# Designing a minibinder for a PadR family transcriptional regulator

The target is a PadR family transcriptional regulator.

Target sequence: MLEQREKIATNIRKGVLEYCVLGSLANDDKYGLELAEELTKRHLTAGEGSLYPLLARMKTAGLVETRWEEGGAGRKRKYYSITERGRLMLKEFRSVWAEITTQVDELLGGQHGQGH

Starting binder sequence: DDDDEYSAEELIQMFLNMFEPKLLSRMISRIIKAARNGDKEQLEKHIKDFAQYIIHVILDFIEYLEENQ

Here is the predicted structure of the unmutated complex.
């Protein structure tokens, strides 16, 4: 069923979303709406609102830092930047993710070209 | 101390300017669509999502006032 598929995807996304944010910010500083739009477009978040508590926790953990900038129409926007600690965490994630996906794929099949 | 007291009108305008209109519109639209479809699980999910954004904007506004005083 589509409900079960979406529940599985939601659980997986929760485990990787923080590092997807770091990956996005490694490319460029962004404000919350930009992050929300990119992650939604990539189907990496189930809800744009849940991104904001995550960003707050990431700032508290020292993975990102923030600054206020003037946006259009007098809007004040909080921009997020990845920190050096965030870059190290992202590097660790890439290594761990590669190992985990390899082991999951091996456990689930090991058959030639699993997508044939 | 510098007098950083904002008028009520100034505070209201600053608070409203903390919202992203595109995001508000999308979140409200998702709520309305889920309600029309009778999808109670999605409705609750989108309402929670909207509430999280609102709380975030309030907390950001407070933080902004503290950092710019």
């Amino acid at each position: 069923m589509l409900e079960q598929r979406e529940k599985i995807a939601t659980n997986i996304r929760k485990g990787v979303l923080e590092y997807c944010v770091l990956g996005s910010l490694a490319n460029d500083d962004k404000y919350g709406l930009e992050l929300a739009e990119e992650l939604t477009k990539r189907h990496l978040t189930a809800g744009e609102g849940s991104l904001y508590p995550l960003l707050a926790r990431m700032k508290t953990a020292g993975l990102v830092e923030t600054r206020w900038e003037e946006g259009g129409a007098g809007r004040k926007r909080k921009y997020y930047s990845i920190t050096e600690r965030g870059r190290l965490m992202l590097k660790e994630f890439r290594s761990v993710w590669a190992e985990i996906t390899t082991q999951v794929d091996e456990l689930l099949g090991g058959q030639h070209g699993q997508g044939h | 101390d510098d007098d950083d007291e904002y008028s009520a009108e100034e505070l209201i305008q600053m608070f409203l300017n903390m919202f992203e209109p595109k995001l508000l519109s999308r979140m409200i639209s998702r709520i309305i669509k889920a309600a029309r479809n009778g999808d109670k699980e999605q409705l609750e999910k989108h309402i929670k999502d909207f509430a999280q954004y609102i709380i975030h904007v309030i907390l950001d506004f407070i933080e902004y006032l503290e950092e710019n005083q």

Every structure and effect on binding here is a computed best guess, and none has been measured.

## The binder's second and third helices

Does predicted binding rise after swapping binder Met27 to Glu, Glu41 to Trp, His56 to Ile and Tyr64 to Arg?

Result: No, it falls steeply, and the starting design remains the parent sequence, the best so far and the base for further swaps. Originally, Met27 rests against target Glu48, His56 against target Tyr52, and Tyr64 against target Trp68 and Lys76. The new design has no reliable placement. Glu27 and Arg64 might each face a like charge, but no swap can be blamed individually.

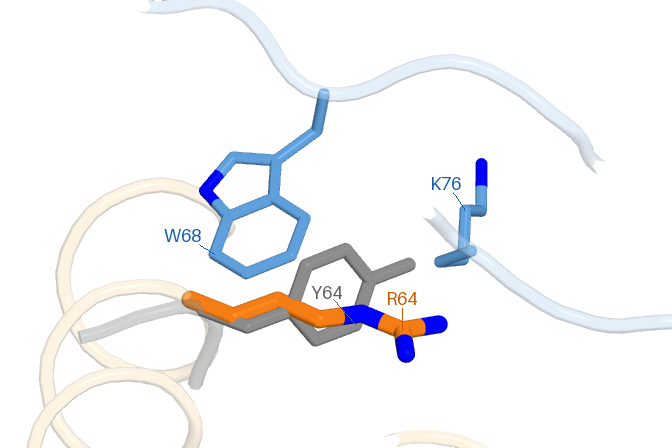
Binder Tyr64 to Arg, with the old side chain gray, the new one orange, and target Trp68 and Lys76 blue. Throughout, dashed lines are the polar contacts of just the one model drawn; a bond that most other predictions lack is treated as absent in the text.

Would swapping binder Asn17 to Gln, Arg30 to Lys, Tyr53 to Thr and His56 to Met hurt the modelled grip?

Result: Yes, badly. In the parent sequence, Arg30 forms a salt bridge with target Glu48, while the rings of Tyr53 and His56 meet target Tyr52. Losing those rings may matter, though the new complex is too uncertain to tell.

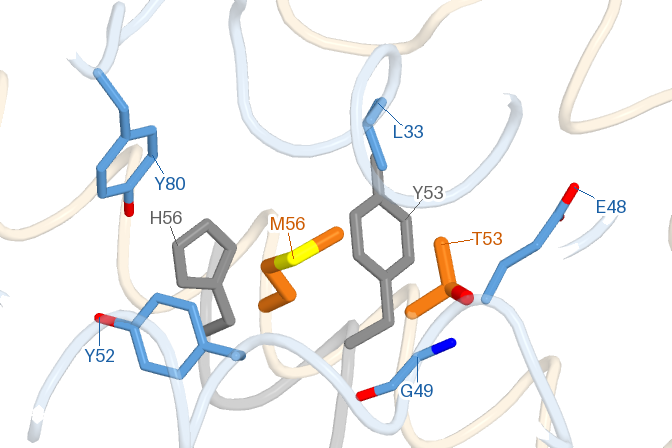
Binder His56 to Met and Tyr53 to Thr, with target Glu48, Tyr52 and Tyr80.

Is the binder expected to keep, gain or lose binding with Asn17 to Leu, Leu23 to Phe, Arg30 to Ile and Lys45 to Gln?

Result: Likely to lose a great deal. Leu17 settles against target Arg75 and Phe23 keeps the leucine's partners, but Ile30 and Gln45 let go of target Glu48 and Ala46. Binder Arg26 also loses its salt bridge to target Glu37, and binder Asp49 its hold on target Gly47 and the Glu48 backbone. The cost may therefore extend beyond the swapped positions.

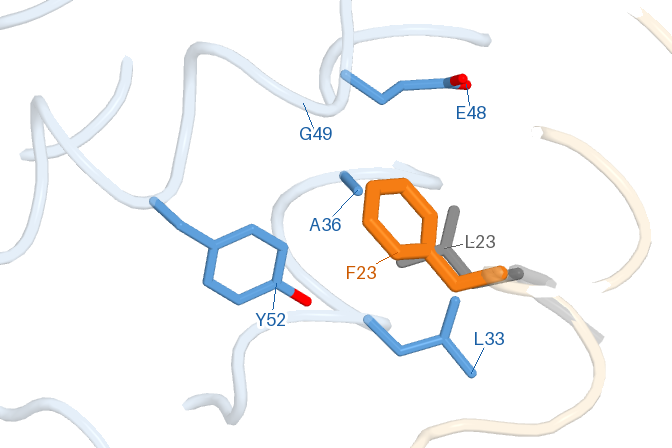
Binder Leu23 to Phe, with target Leu33, Glu48 and Tyr52.

## Around target Glu48, Gly49 and Ser50

Is binder Gln52 to Phe predicted to bind better, worse or the same as the parent sequence?

Result: About the same, so the swap is not kept. The ring covers target Gly49, Ser50 and Pro53 as glutamine does, but cannot hydrogen bond to the Ser50 backbone. A new hydrogen bond from binder Lys45 to the backbone of target Ala46 may compensate.

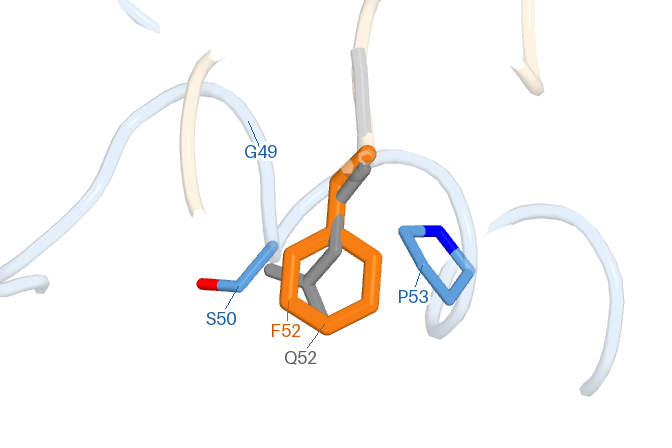
Binder Gln52 to Phe beside target Gly49, Ser50 and Pro53.

Which way does computed affinity move with binder Met27 to Leu?

Result: Upward, and Leu27 joins the parent sequence. Methionine lies against target Glu48, whereas leucine only grazes target Gly49, and binder Gln52 loses its own contact with that glycine. These contacts do not explain the gain. Leucine's less flexible side chain may simply sit better in this helix.

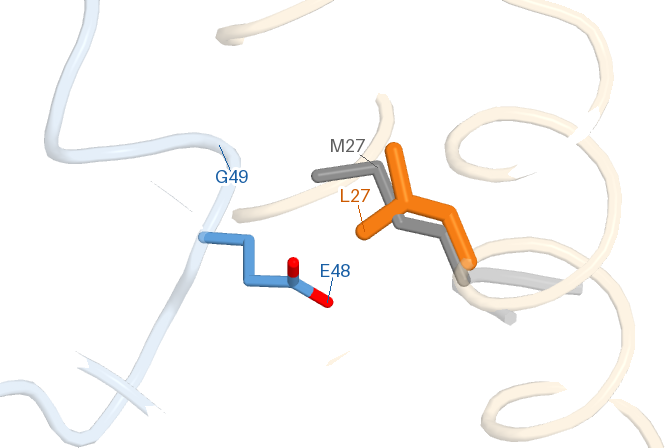
Binder Met27 to Leu beside target Glu48 and Gly49.

Does binder Arg30 to His make a weaker or stronger predicted partner?

Result: Apparently neither, and Arg30 stays. Its salt bridge to target Glu48 disappears, and histidine finds no lasting contact. That bridge seems dispensable, perhaps because binder Arg26 pairs with the same glutamate.

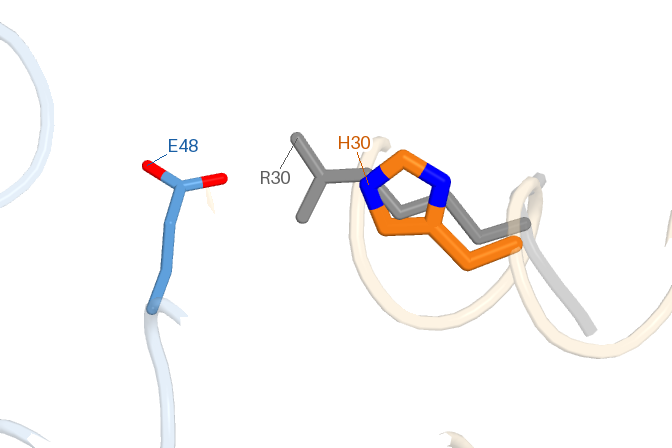
Binder Arg30 to His, with target Glu48.

Does modelled binding rise after swapping binder Asp49 to Ile?

Result: No, it drops sharply. Aspartate nestles against target Gly47 and Gly49 and hydrogen bonds to the backbone of target Glu48, Gly49 and Ser50. A carboxylate suits the exposed backbone NH groups at the start of a helix, which probably explains why a hydrocarbon is a poor substitute. Isoleucine retains only the Gly49 contact, and binder Gln52 stops packing against target Ser50 and Pro53.

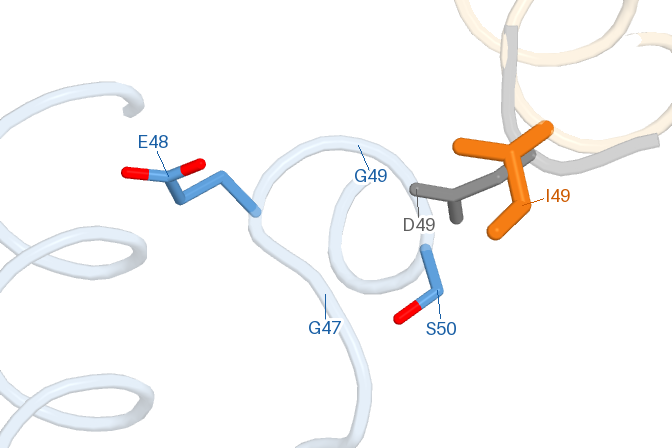
Binder Asp49 to Ile, with target Gly47, Glu48, Gly49 and Ser50.

## The binder's loop and the charged side chains

Would swapping binder Asn17 to Gln, Leu23 to Phe, Arg26 to Tyr and Tyr64 to Phe hurt the predicted grip?

Result: Yes, severely, and no dependable binding arrangement emerges. In the parent sequence, Leu23 fits against target Glu48 and Tyr52, and Arg26 bridges to target Glu37 and Glu48. Removing a positive charge beside this acidic patch is one plausible cause among the combined swaps.

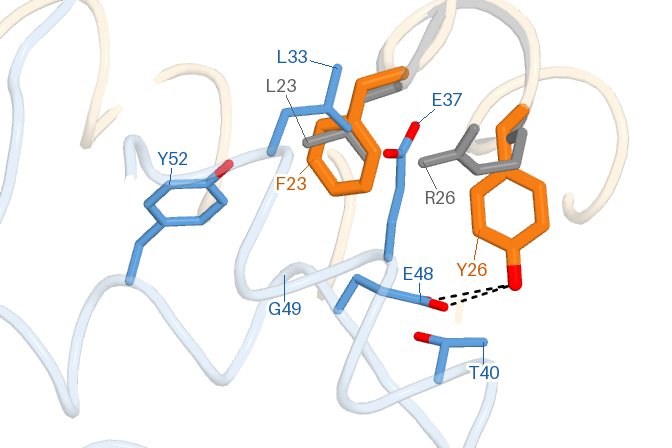
Binder Leu23 to Phe and Arg26 to Tyr, with target Leu33, Glu37, Glu48 and Tyr52.

Should we expect the binder to keep, gain or lose binding with Arg26 to Tyr, Asp60 to Trp, Glu63 to Asp and Glu67 to Leu?

Result: Likely to lose heavily. The new side chains cannot reproduce the salt bridges from Arg26 to target Glu37 and Glu48, the bridge from Asp60 to target Lys78, or the hydrogen bond from Glu67 to target Trp68. Asp63 also has less reach toward target Lys59 and Lys78. Any of this could contribute, and where the design sits is unresolved.

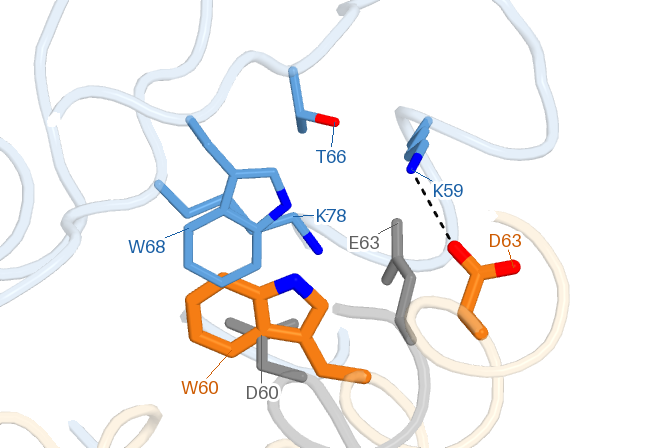
Binder Asp60 to Trp and Glu63 to Asp, with target Lys59, Trp68 and Lys78.

Is a binder with Glu20 to Gly, Leu23 to Tyr, Arg26 to Tyr and Lys45 to Met predicted to be better, worse or the same?

Result: Far worse, with no trustworthy complex to inspect. In the parent sequence, the loop residue Glu20 lies against target Tyr31 and Leu33 and pairs with target Arg77. Glycine has no side chain for either job, though the simultaneous loss of Arg26 and added bulk at position 23 could also matter.

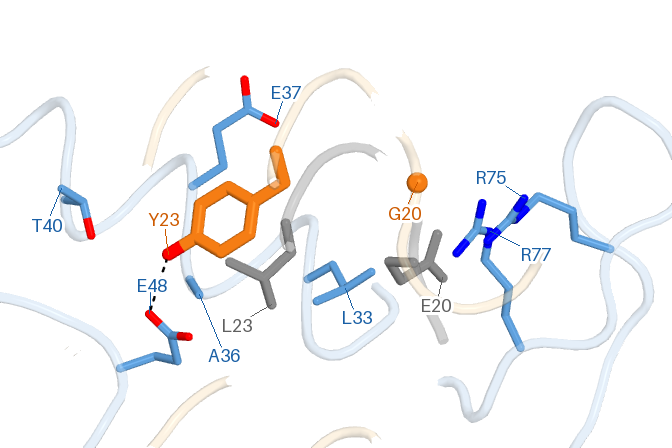
Binder Leu23 to Tyr and Glu20 to Gly, with target Leu33, Glu48 and Arg77.

Where does predicted affinity go with binder Glu20 to Leu alone?

Result: Far downward, and the binder can no longer be placed with confidence. Leucine could in principle cover target Tyr31 and Leu33, but it cannot form the salt bridge with target Arg77. This isolated swap suggests that the loop needs its negative charge.

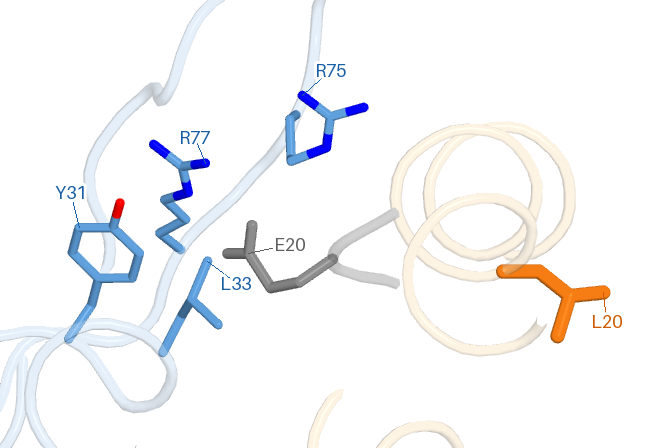
Binder Glu20 to Leu, laid onto the parent sequence's pose, with target Tyr31, Leu33, Arg75 and Arg77.

## Along the third helix and across to the loop

Is the binder a weaker or stronger modelled partner with Asn17 to Gly, Lys45 to Phe, Gln52 to Phe and His56 to Tyr?

Result: Stronger, it appears, and all four swaps enter the parent sequence. Phe45 lies against target Ala46 and Gly47, where lysine only brushes Ala46. Tyr56 keeps histidine's contact with target Tyr52 and extends to target Pro53 and Ala56. Phe52 covers target Ser50 and Pro53 without glutamine's hydrogen bond, and Gly17, like asparagine, hardly meets the target. Broad rings plausibly suit this surface of mostly small residues, but the credit belongs to the set.

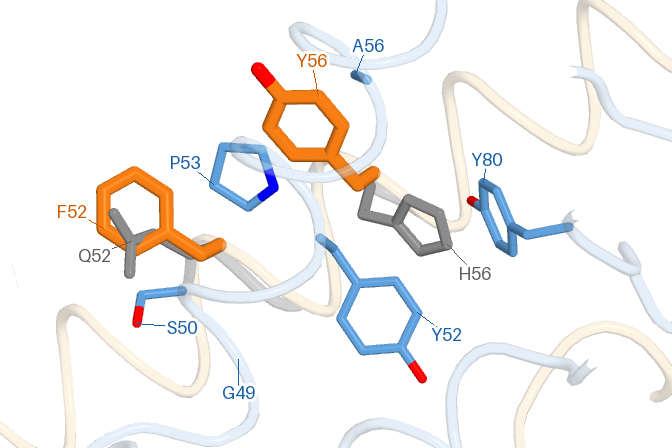
Binder Gln52 to Phe and His56 to Tyr, with target Ser50, Tyr52, Pro53 and Ala56.

Does computed binding rise after swapping binder Glu20 to Asp, Glu63 to Asp, Tyr64 to Phe and Glu67 to Met?

Result: No, it falls a long way. Asp20 still pairs with target Arg77 but leaves target Tyr31, and Asp63 holds target Lys78 but loses target Lys59. Phe64 keeps tyrosine's partners, while Met67 touches target Trp68 without the former hydrogen bond. The acids' length may matter as well as their charge.

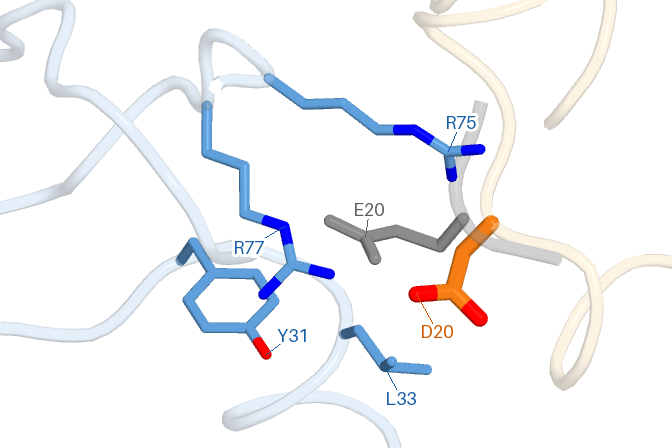
Binder Glu20 to Asp, with target Tyr31, Leu33, Arg75 and Arg77.

Would binder Ala51 to Gly loosen the predicted grip?

Result: No, binding should hold steady, and the parent sequence keeps Ala51. Neither residue makes a lasting contact with the target. Glycine often destabilizes helices, but no clear penalty shows here.

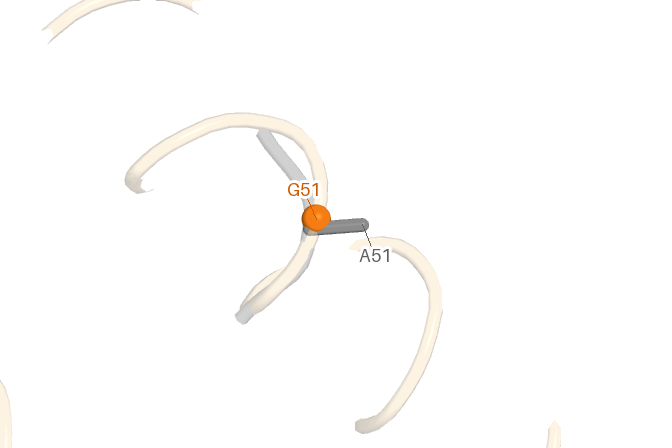
Binder Ala51 to Gly, with no target residue near enough to draw.

Is binder Asp60 to Glu expected to keep, gain or lose binding?

Result: Likely to lose a lot. Glutamate still meets target Trp68 and bridges to target Lys78, but binder Glu63 loses its own bridge to that lysine. Binder Glu20 slips off target Tyr31, and binder Tyr56 leaves target Pro53 while gaining a hydrogen bond to target Tyr80. One extra methylene seems enough to disturb the wider fit.

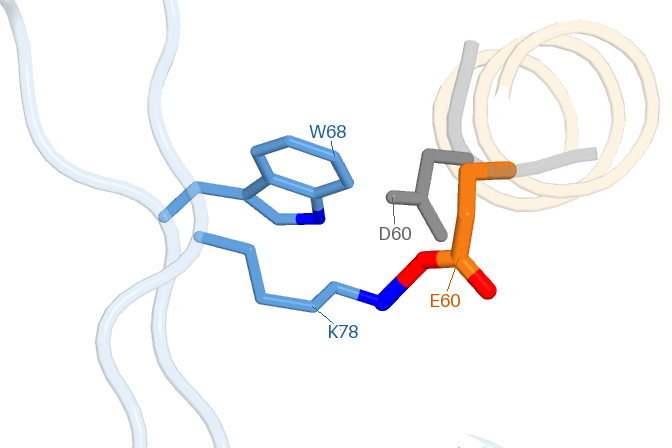
Binder Asp60 to Glu beside target Trp68 and Lys78.

Is predicted binding better, worse or the same with binder Tyr64 to Trp?

Result: Much the same, so Tyr64 stays. Either ring rests against target Trp68 and Lys76, suggesting room for a larger aromatic. Target Arg75 gains a backbone hydrogen bond with binder Gly17 and loses its packing with binder Pro21, perhaps an even trade.

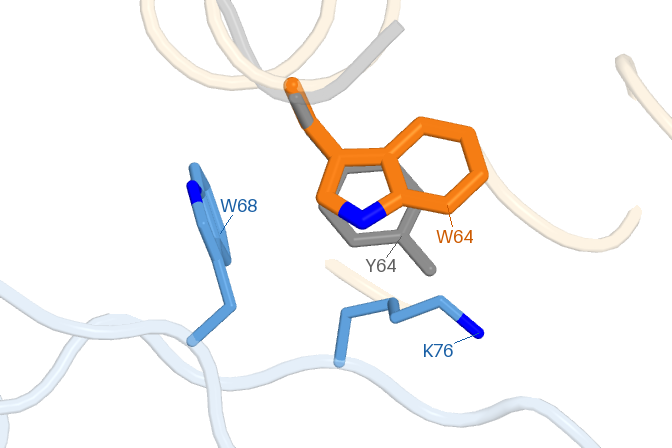
Binder Tyr64 to Trp beside target Trp68 and Lys76.

Which direction does modelled affinity take with binder Glu20 to Asp, Arg30 to Lys, Phe45 to Ser and Tyr56 to Ile?

Result: Steeply downward. Asp20 and Lys30 preserve the salt bridges to target Arg77 and Glu48. However, Asp20 gives up target Tyr31, Ser45 loses target Ala46 and Gly47, and Ile56 misses target Ala56. Keeping the charges apparently cannot make up for reduced packing.

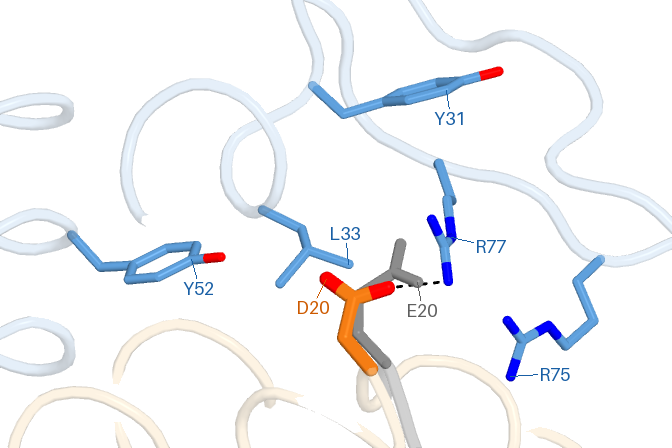
Binder Glu20 to Asp, with target Tyr31, Leu33, Tyr52 and Arg77.

Do binder Gly17 to Asp, Phe45 to Lys, Phe52 to Leu and Tyr56 to His make a weaker or stronger predicted partner?

Result: Much weaker, it appears. Lys45 merely skims target Ala46, Leu52 trades target Pro53 for Gly49, and His56 retains only target Tyr52. Binder Asp49 also stops packing against target Gly49. Although Asp17 adds a backbone hydrogen bond with target Arg75, the decline fits the idea that the larger rings help as a group.

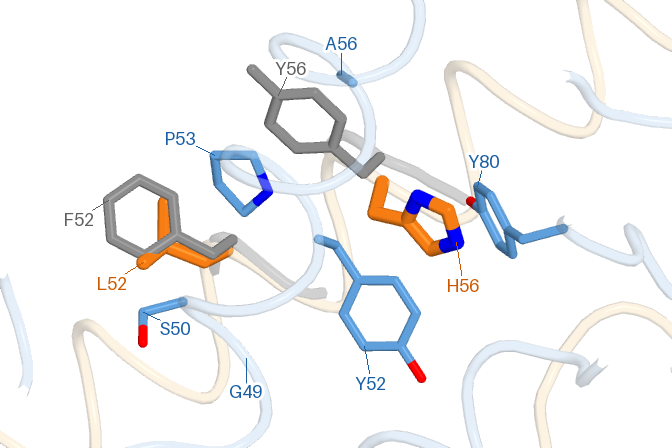
Binder Phe52 to Leu and Tyr56 to His, with target Gly49, Ser50, Tyr52, Pro53 and Ala56.

## The whole interface

The best design carries Asn17 to Gly, Met27 to Leu, Lys45 to Phe, Gln52 to Phe and His56 to Tyr. It is predicted to bind far better than the start, with a confidently modelled interface.

Final binder sequence: DDDDEYSAEELIQMFLGMFEPKLLSRLISRIIKAARNGDKEQLEFHIKDFAFYIIYVILDFIEYLEENQ

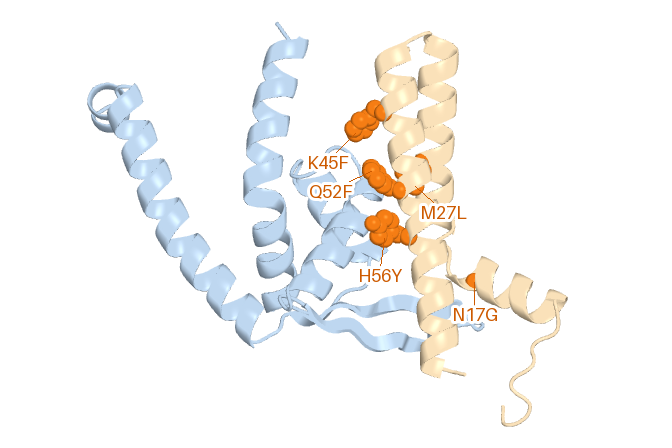
The final complex, with the target pale blue, the binder pale orange, and side chains that differ from the start as orange spheres.

The predictions favor precisely placed acids on the binder. Single swaps make the clearest case for Glu20 beside target Arg77, Asp49 against the target backbone from Glu48 to Ser50, and the short Asp60 at target Lys78. Binder Arg26, facing target Glu37 and Glu48, also looks worth keeping, as do binder Glu63 and Glu67 near target Lys59, Lys78 and Trp68, though that evidence comes only from combined swaps.

Around these polar anchors, the predictions favor aromatic packing. Binder Phe45, Phe52 and Tyr56, which arrive together with Gly17, cover target Ala46, Gly47, Ser50, Pro53 and Ala56, while binder Leu23 and Tyr53 rest against target Tyr52. Leucine at binder position 27 helps on its own. There is some freedom at binder positions 30, 51 and 64, which tolerate His, Gly and Trp respectively.

The predictions argue against replacing binder Glu20 or Asp49 with hydrophobic residues, lengthening Asp60, or making combined swaps that shorten the interface glutamates or strip rings from the third helix. This target appears to want the matching charge at the matching reach, with broad side chains covering the surface in between.